Redesigning a minibinder against a transposase

The starting design was a 79-residue minibinder that lay against its target, a transposase, mainly through its first two helices. Nothing was measured in a lab: the structures and the outcomes were all computed.

Target sequence: MTNQWTNREILRSYFMGMIDLQIEYMDEYPDSNNQYRRDNEPFIREIKRVLDEFSLQLTPELKDMYKLKYREKRAFGEFYNVVAPTSYIVALNNELNTIVSKIERPQPRLYA

Starting binder: SREENIRFFTVLAKGAIKLFEGNILAAKEASKEFFFPRLTDEVVEEVMKGAIKEYKEEDGSDVVYSEEDQAYIDELFSK

This is the structural model for those sequences.
């Protein structure tokens, strides 16, 4: 039985560039039609919309922090008081998790 | 169709390999965190096989793969 999409999976997909990759494919091939796309396209586009909006507040250094965190599996502790004050990073992470938690997730499926 | 699913995910996995600049295992590990759990193991192997083949034909013909990546590639294509 497949697990529901987690906040971590959503954030990794976004900061790693995989959300953009999926949108680029779907935009380039609007007539392609498969069960994964039918189930997930609105979800993928909502991730893009929501997290692009969140990202407008980020400095380049904070964007790099999230990329390193989610792409390279670095710890947030490495960035405290280096990229920004610890309290600021913690507040950003709380906001980010709140935003992502509100994204509706498609029914989990296993695609053969 | 299954063929359409395989094509979609093969394009995504190839994109992941490009994003990781030819680091095959890093790209595979990244893919395991979001779309590979939604695929059977057989589909994952087929997707990686197609993605690696296409990557080599397009951007990766001159890439020197690490020992670990080359071992994975050899194992995958031995089937």
């Amino acid at each position: 039985m497949t697990n529901q999409w987690t906040n971590r999976e959503i954030l990794r997909s976004y900061f790693m560039g995989m959300i953009d990759l999926q949108i680029e494919y779907m935009d380039e091939y609007p007539d392609s039609n498969n069960q994964y796309r039918r189930d997930n396209e609105p979800f993928i586009r909502e991730i893009k919309r929501v997290l692009d909006e969140f990202s407008l507040q980020l400095t380049p250094e904070l964007k790099d922090m999230y990329k390193l965190k989610y792409r390279e599996k670095r710890a947030f502790g490495e960035f405290y008081n280096v990229v920004a004050p610890t309290s600021y990073i913690v507040a950003l992470n709380n906001e980010l998790n709140t935003i992502v938690s509100k994204i509706e997730r498609p029914q989990p499926r296993l695609y053969a | 169709s299954r063929e359409e699913n395989i094509r979609f995910f093969t394009v995504l996995a190839k994109g992941a390999i490009k994003l990781f600049e030819g680091n095959i295992l890093a790209a595979k590990e990244a893919s395991k965190e979001f779309f590979f759990p939604r695929l059977t193991d057989e589909v994952v192997e087929e997707v990686m096989k197609g993605a690696i083949k296409e990557y080599k034909e397009e951007d990766g013909s001159d890439v020197v793969y690490s020992e670990e990546d080359q071992a994975y590639i050899d194992e995958l294509f031995s089937k």

On binder helix 1, F8, F9 and V11 covered a patch formed by target Y25 and Y36, while L19 and F20 met target M16 and R71. On helix 2, F34 and F35 gathered around target M18, and E33 formed salt bridges with target R8 and K73. In the following loop, binder R38 paired with target E9.

Round 1 tried F9D in helix 1. The short version: likely worse binding. F9 had rested against target Y36, but with aspartate the binder could not be placed reliably, leaving no contacts to compare. A charge is costly to bury, which may explain the result. The starting design remained the running best.

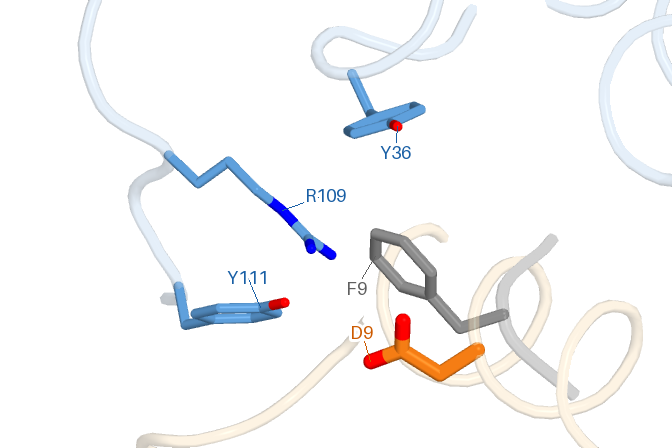
F9D near target Y36, R109 and Y111, with the old side chain in gray, the new one in orange and target residues in blue. In every panel, a dashed line is a polar contact in that particular model; the text follows the consensus of the predictions, so the two can differ.

Round 2 assessed F8W, one position earlier, and the predicted verdict was beneficial. Phenylalanine had touched target Y25 and Y36; tryptophan spread across target Y25, M26, Y29, S32 and N34. Binder N5 also gained hydrogen bonds to the backbone of target Q35 and Y111. The larger ring system probably filled this site between helix and loop more completely. F8W was carried forward.

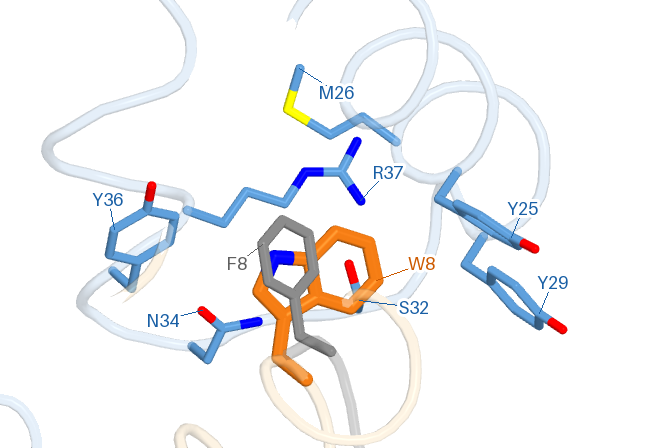
F8W among target Y25, M26, Y29, S32, N34 and Y36.

Round 3 set L19F, further along helix 1, against the running best: the variant was predicted to bind more weakly. Leucine had only grazed target M16, G17 and M18. Phenylalanine settled against target M16 and R71, but binder N5 lost its hydrogen bonds to the target backbone, suggesting that a gain at one end of the helix unseated the other. Leucine stayed.

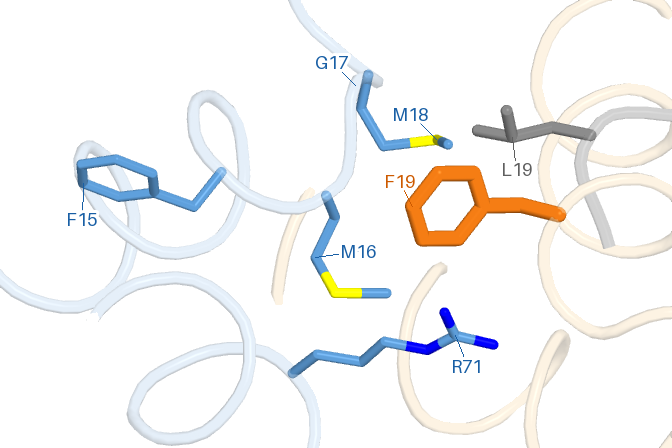
L19F beside target M16, G17, M18 and R71.

Round 4 put E33R on binder helix 2: predicted binding was down. In the running best, E33 formed a salt bridge with target R12. Arginine still touched that residue but brought positive charge close to both target R12 and K73. Repulsion was the likely cost, and the mutation was dropped.

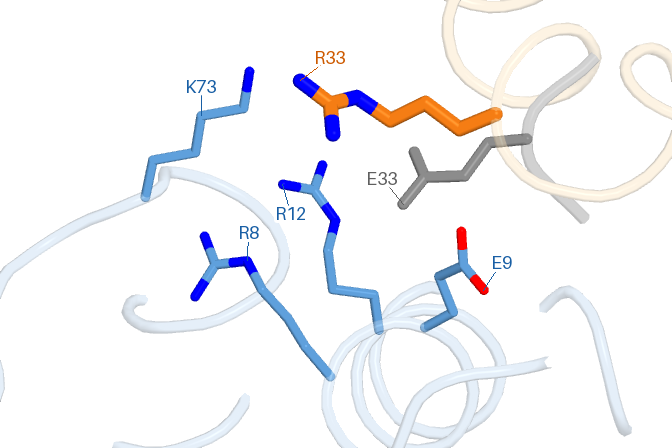
E33R with target R8, E9, R12 and K73.

In round 5, if F9W went ahead, the running best was expected to remain the better binder. F9 now contacted target Y36 and Y111, and tryptophan kept only Y36. Binder N5 lost its hold on target Y111 too. The extra bulk may have displaced the target's C-terminal tail, and F9 stayed.

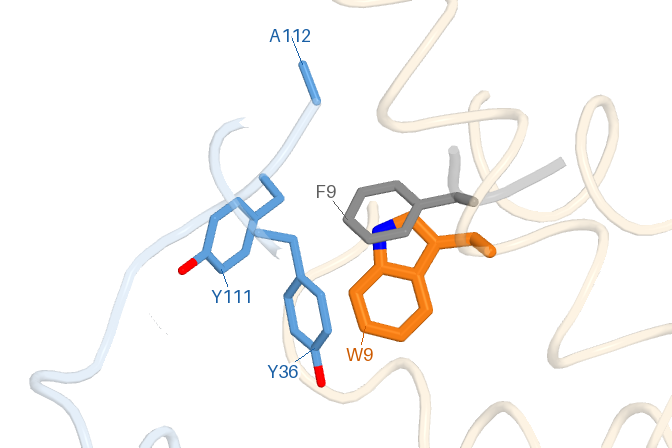
F9W next to target Y36, Y111 and A112.

Round 6 brought F35Y in helix 2, and the short version was likely worse binding. F35 had nestled against target M18, L21 and Q22; tyrosine lost L21. Its added hydroxyl gained no hydrogen bond to the target and probably suited this largely hydrophobic patch poorly. It was not kept.

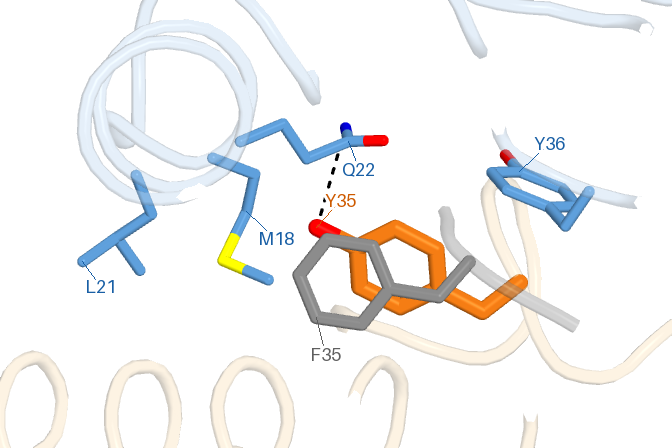
F35Y alongside target M18, L21, Q22 and Y36.

Round 7 evaluated W8T, with a computed verdict of detrimental. Threonine hydrogen-bonded to target Y25 and N34, but gave up the ring's contacts with target M26, Y29 and S32. New hydrogen bonds often earn little because they replace bonds to water, and these apparently could not repay the lost surface. W8 stayed.

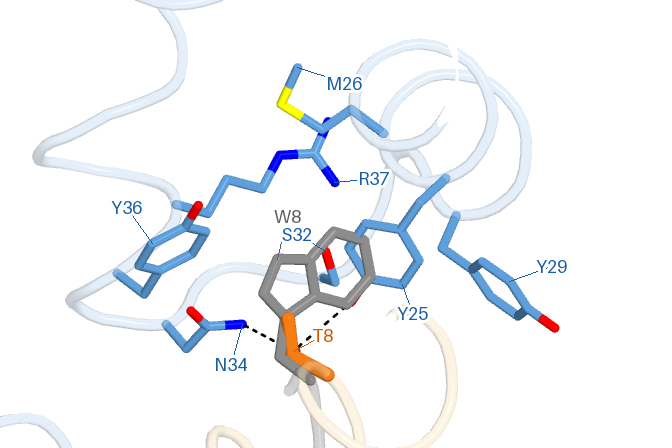
W8T amid target Y25, M26, Y29, S32 and N34.

Round 8 compared W8Y with the running best: the variant was modelled as the weaker binder. Tyrosine lay against target Y25 and Y36, much as the original phenylalanine had, and added a hydrogen bond to target Q22. It did not reach target M26 or Y29, so being aromatic seemed insufficient without tryptophan's breadth. The mutation was set aside.

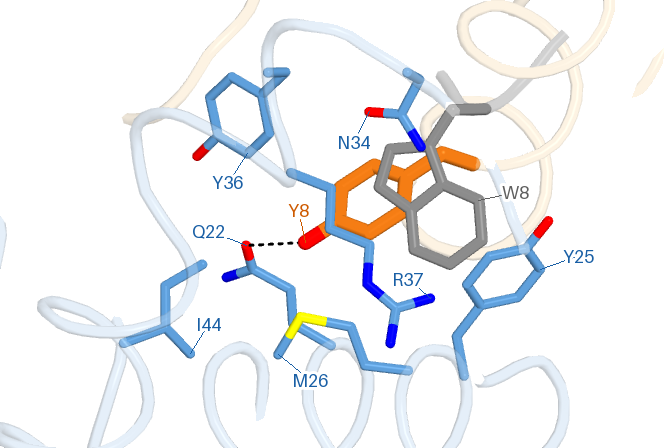
W8Y with target Q22, Y25, M26, N34 and Y36.

Round 9 placed F35I on the binder: predicted binding fell. Of target M18, L21 and Q22, isoleucine retained only M18. It is hydrophobic but shorter, and branches near the backbone. Together with F35Y, this suggested that the site needed the reach of a ring without a polar tip. F35 remained.

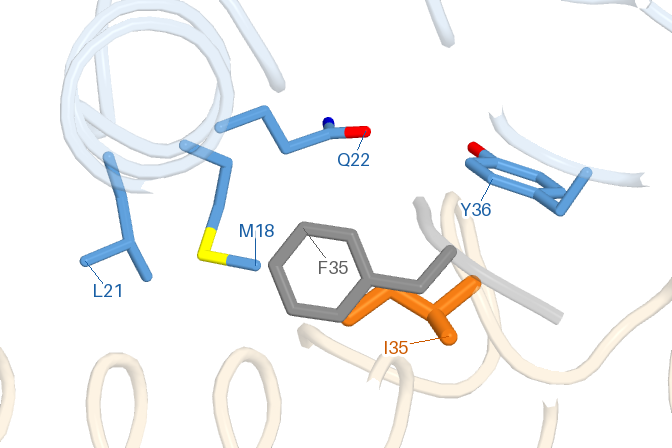
F35I near target M18, L21, Q22 and Y36.

In round 10, if F9L went ahead, the running best was expected to be roughly matched. Leucine held target Y36 and lost target Y111, as tryptophan had, but this time binder N5 kept its hydrogen bonds. A hydrophobic side chain of moderate size seemed sufficient. With no clear gain, F9 was retained.

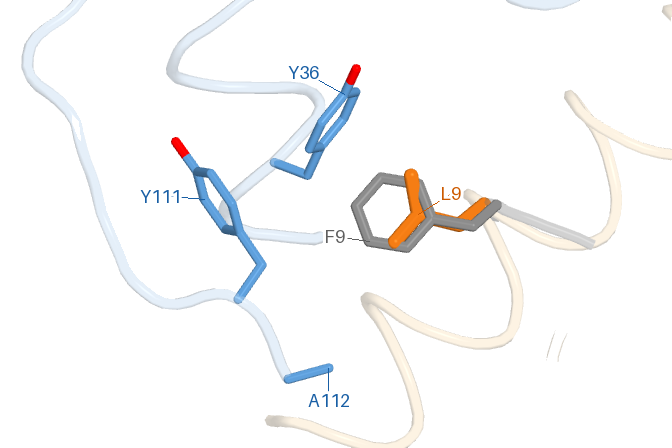
F9L beside target Y36, Y111 and A112.

Round 11 tried F9N; in short, binding was likely worse. Asparagine made no lasting contact with the target, abandoning target Y36 and Y111. Since it is close to leucine in size, the comparison pointed to polarity as the problem, in keeping with F9D. It was discarded.

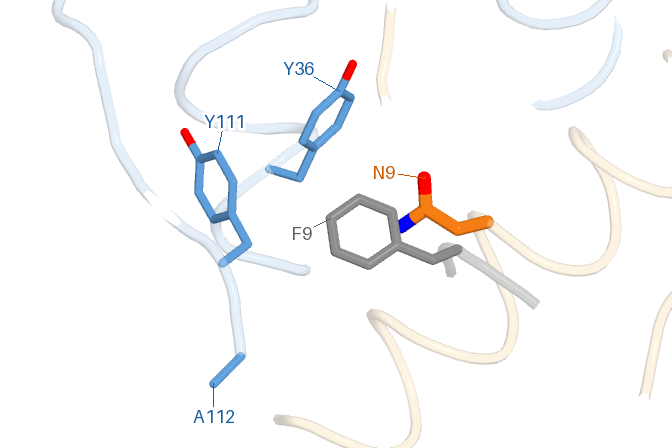
F9N with target Y36, Y111 and A112.

Round 12 assessed A30Q in helix 2, and the predicted verdict was detrimental. Alanine had tucked against target M18, whereas glutamine hydrogen-bonded to target R12 instead. Binder N5 and I6 also lost contacts with the target's tail, so the longer side chain may have shifted how the whole binder sat. A30 stayed.

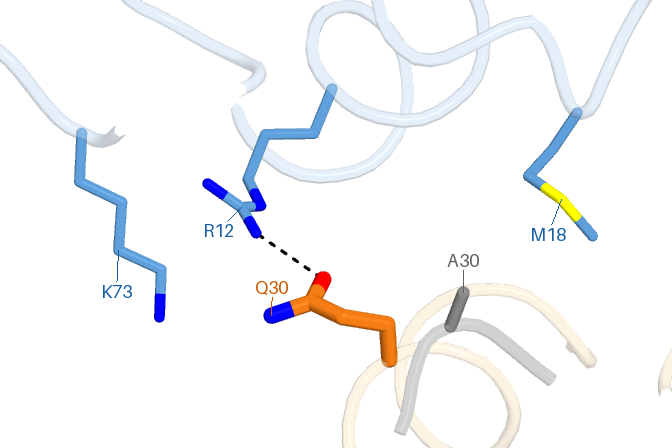
A30Q near target R12, M18 and K73.

Round 13 weighed R38N, in the loop after helix 2, against the running best: the variant was predicted to bind more tightly. By now R38 lacked its original salt bridge and only brushed target T2, N3 and L110. Asparagine sat just as lightly by target M1, T2, R109 and L110. The contacts did not explain the gain. R38N joined F8W in the running best.

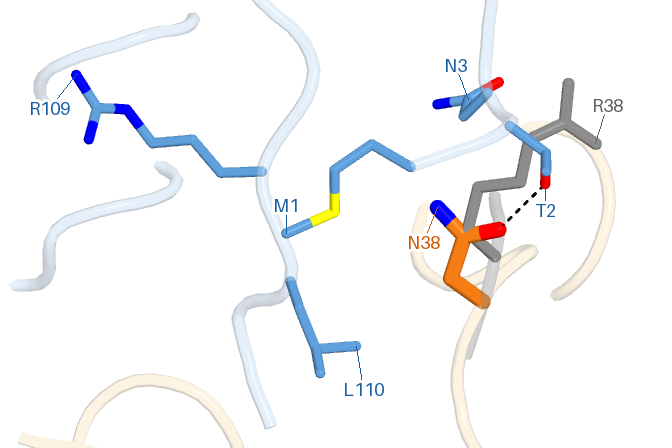
R38N among target M1, T2, N3, R109 and L110.

Round 14 put W8D on the binder: predicted binding was far down. Aspartate hydrogen-bonded to target Y25, S32 and N34 but lost target M26, Y29 and Y36, and binder N5 lost its bonds to the target backbone. A small, charged group was presumably a poor substitute on so aromatic a surface. W8 was retained.

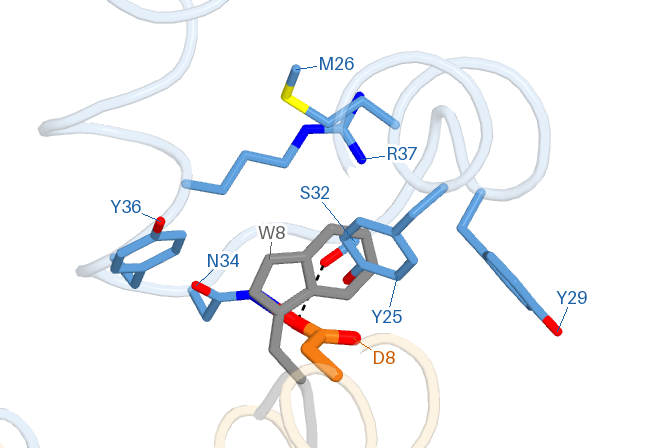
W8D amid target Y25, M26, Y29, S32, N34 and Y36.

In round 15, if E33Q went ahead, it was expected to bind about as well as the running best. The salt bridge with target R12 gave way to contact with target W5 and a hydrogen bond to target E9. Read beside E33R, this suggested that negative charge was dispensable here while positive charge was costly. E33 stayed.

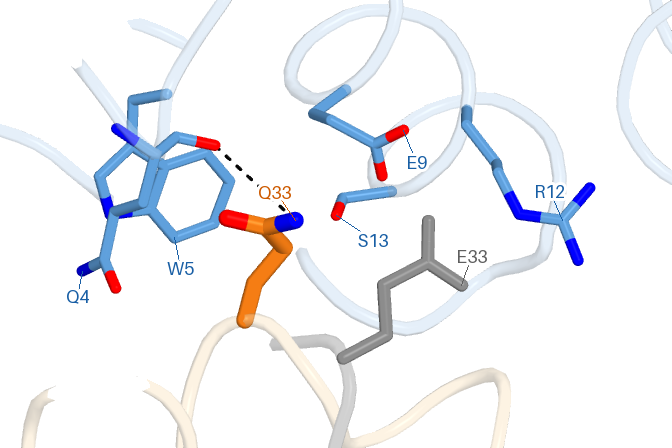
E33Q alongside target Q4, W5, E9, R12 and S13.

Round 16 introduced F34M in helix 2. The short version: likely worse binding. F34 had covered target W5, E9, R12, S13, M16 and M18. Methionine kept target W5 and M18 but left the others for target I19, Q22 and I44. A flexible chain probably replaced the flat ring imperfectly, and it was not adopted.

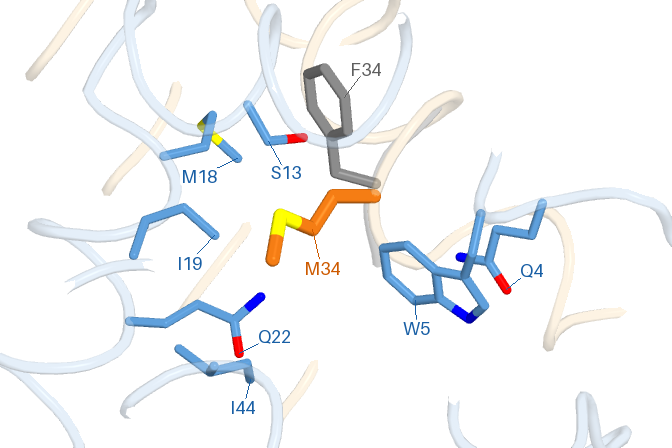
F34M with target Q4, W5, M18, I19, Q22 and I44.

Round 17 evaluated F34W, and the computed verdict was detrimental. Tryptophan hydrogen-bonded to target S13 and reached target I19 and Q22, yet like methionine it lost target E9, R12 and M16. Both substitutions suggested that phenylalanine's particular shape mattered here, and F34 remained.

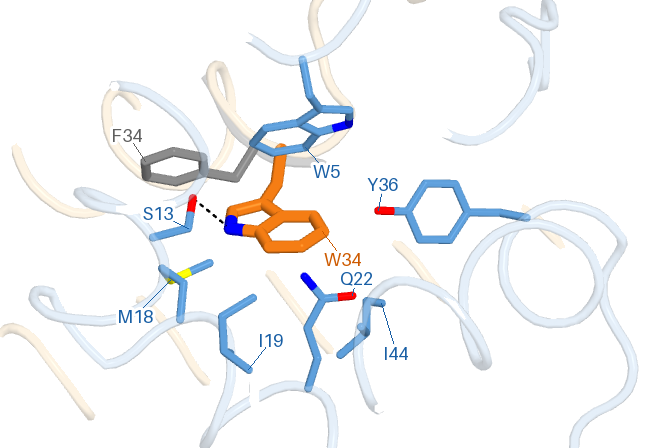
F34W among target W5, S13, M18, I19 and Q22.

Round 18 set the reversion W8F against the running best: the variant was predicted to bind far more weakly. Phenylalanine kept target Y25, N34 and Y36 but no longer reached target M26, Y29 or S32. Binder N5 also lost hydrogen bonds to the target backbone, as with every replacement of W8, suggesting that tryptophan helped to position its neighbour. W8 stayed.

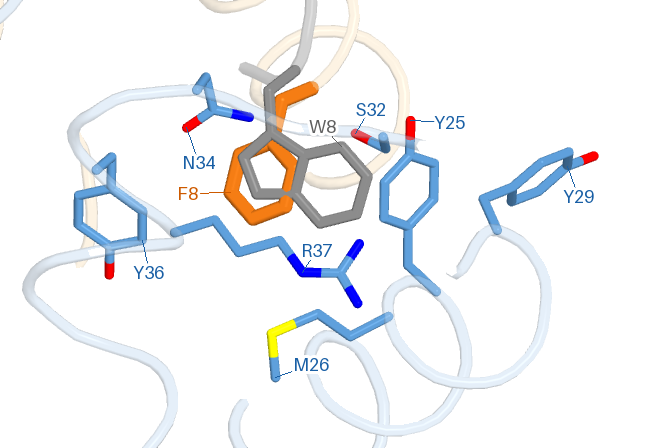
W8F near target Y25, M26, Y29, S32, N34 and Y36.

Round 19 placed L19F on the binder again: predicted binding was up. Leucine had rested on target G17; phenylalanine met target M18, and binder F20 moved from target M16 to M18 as well. In round 3 the same ring had gone to target M16 and R71 and binder N5 had lost its bonds, which this time survived. The two backgrounds differed only by R38N, though the contacts did not reveal how that loop mutation exerted its influence. L19F was carried forward.

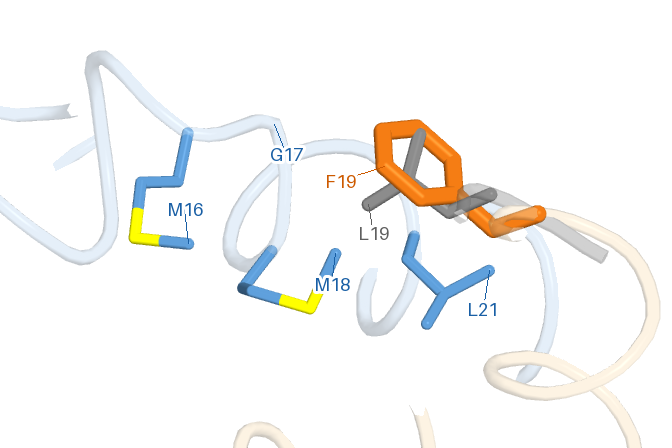
L19F beside target M16, G17, M18 and L21.

The overall best design combined F8W, L19F and R38N. It was predicted to bind far better than the start, and its interface was modelled with confidence.

Final binder: SREENIRWFTVLAKGAIKFFEGNILAAKEASKEFFFPNLTDEVVEEVMKGAIKEYKEEDGSDVVYSEEDQAYIDELFSK

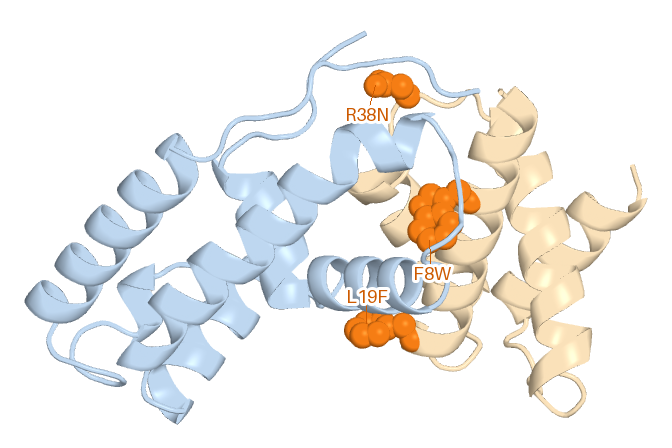
The whole final complex, with the target in pale blue, the binder in pale orange and the side chains from F8W, L19F and R38N as orange spheres.

Above all, the predictions favored tryptophan at binder position 8, spanning the target surface from Y25 to R37; smaller rings and polar side chains all fared worse. Nearby, binder N5 bonded to the backbone of target Q35, Y36 and Y111, and losses there accompanied many setbacks, although N5 itself was never mutated. Position 9 called for a medium-sized hydrophobic residue, phenylalanine or leucine, against target Y36, with tryptophan, asparagine and aspartate best avoided.

On helix 2, the predictions favored phenylalanine at both 34 and 35 around target M18, alanine over glutamine at 30, and glutamate or glutamine at 33, avoiding a positive charge near target R12 and K73. They preferred asparagine to arginine at loop position 38, and favored phenylalanine at 19, against target M18, only once that asparagine was in place.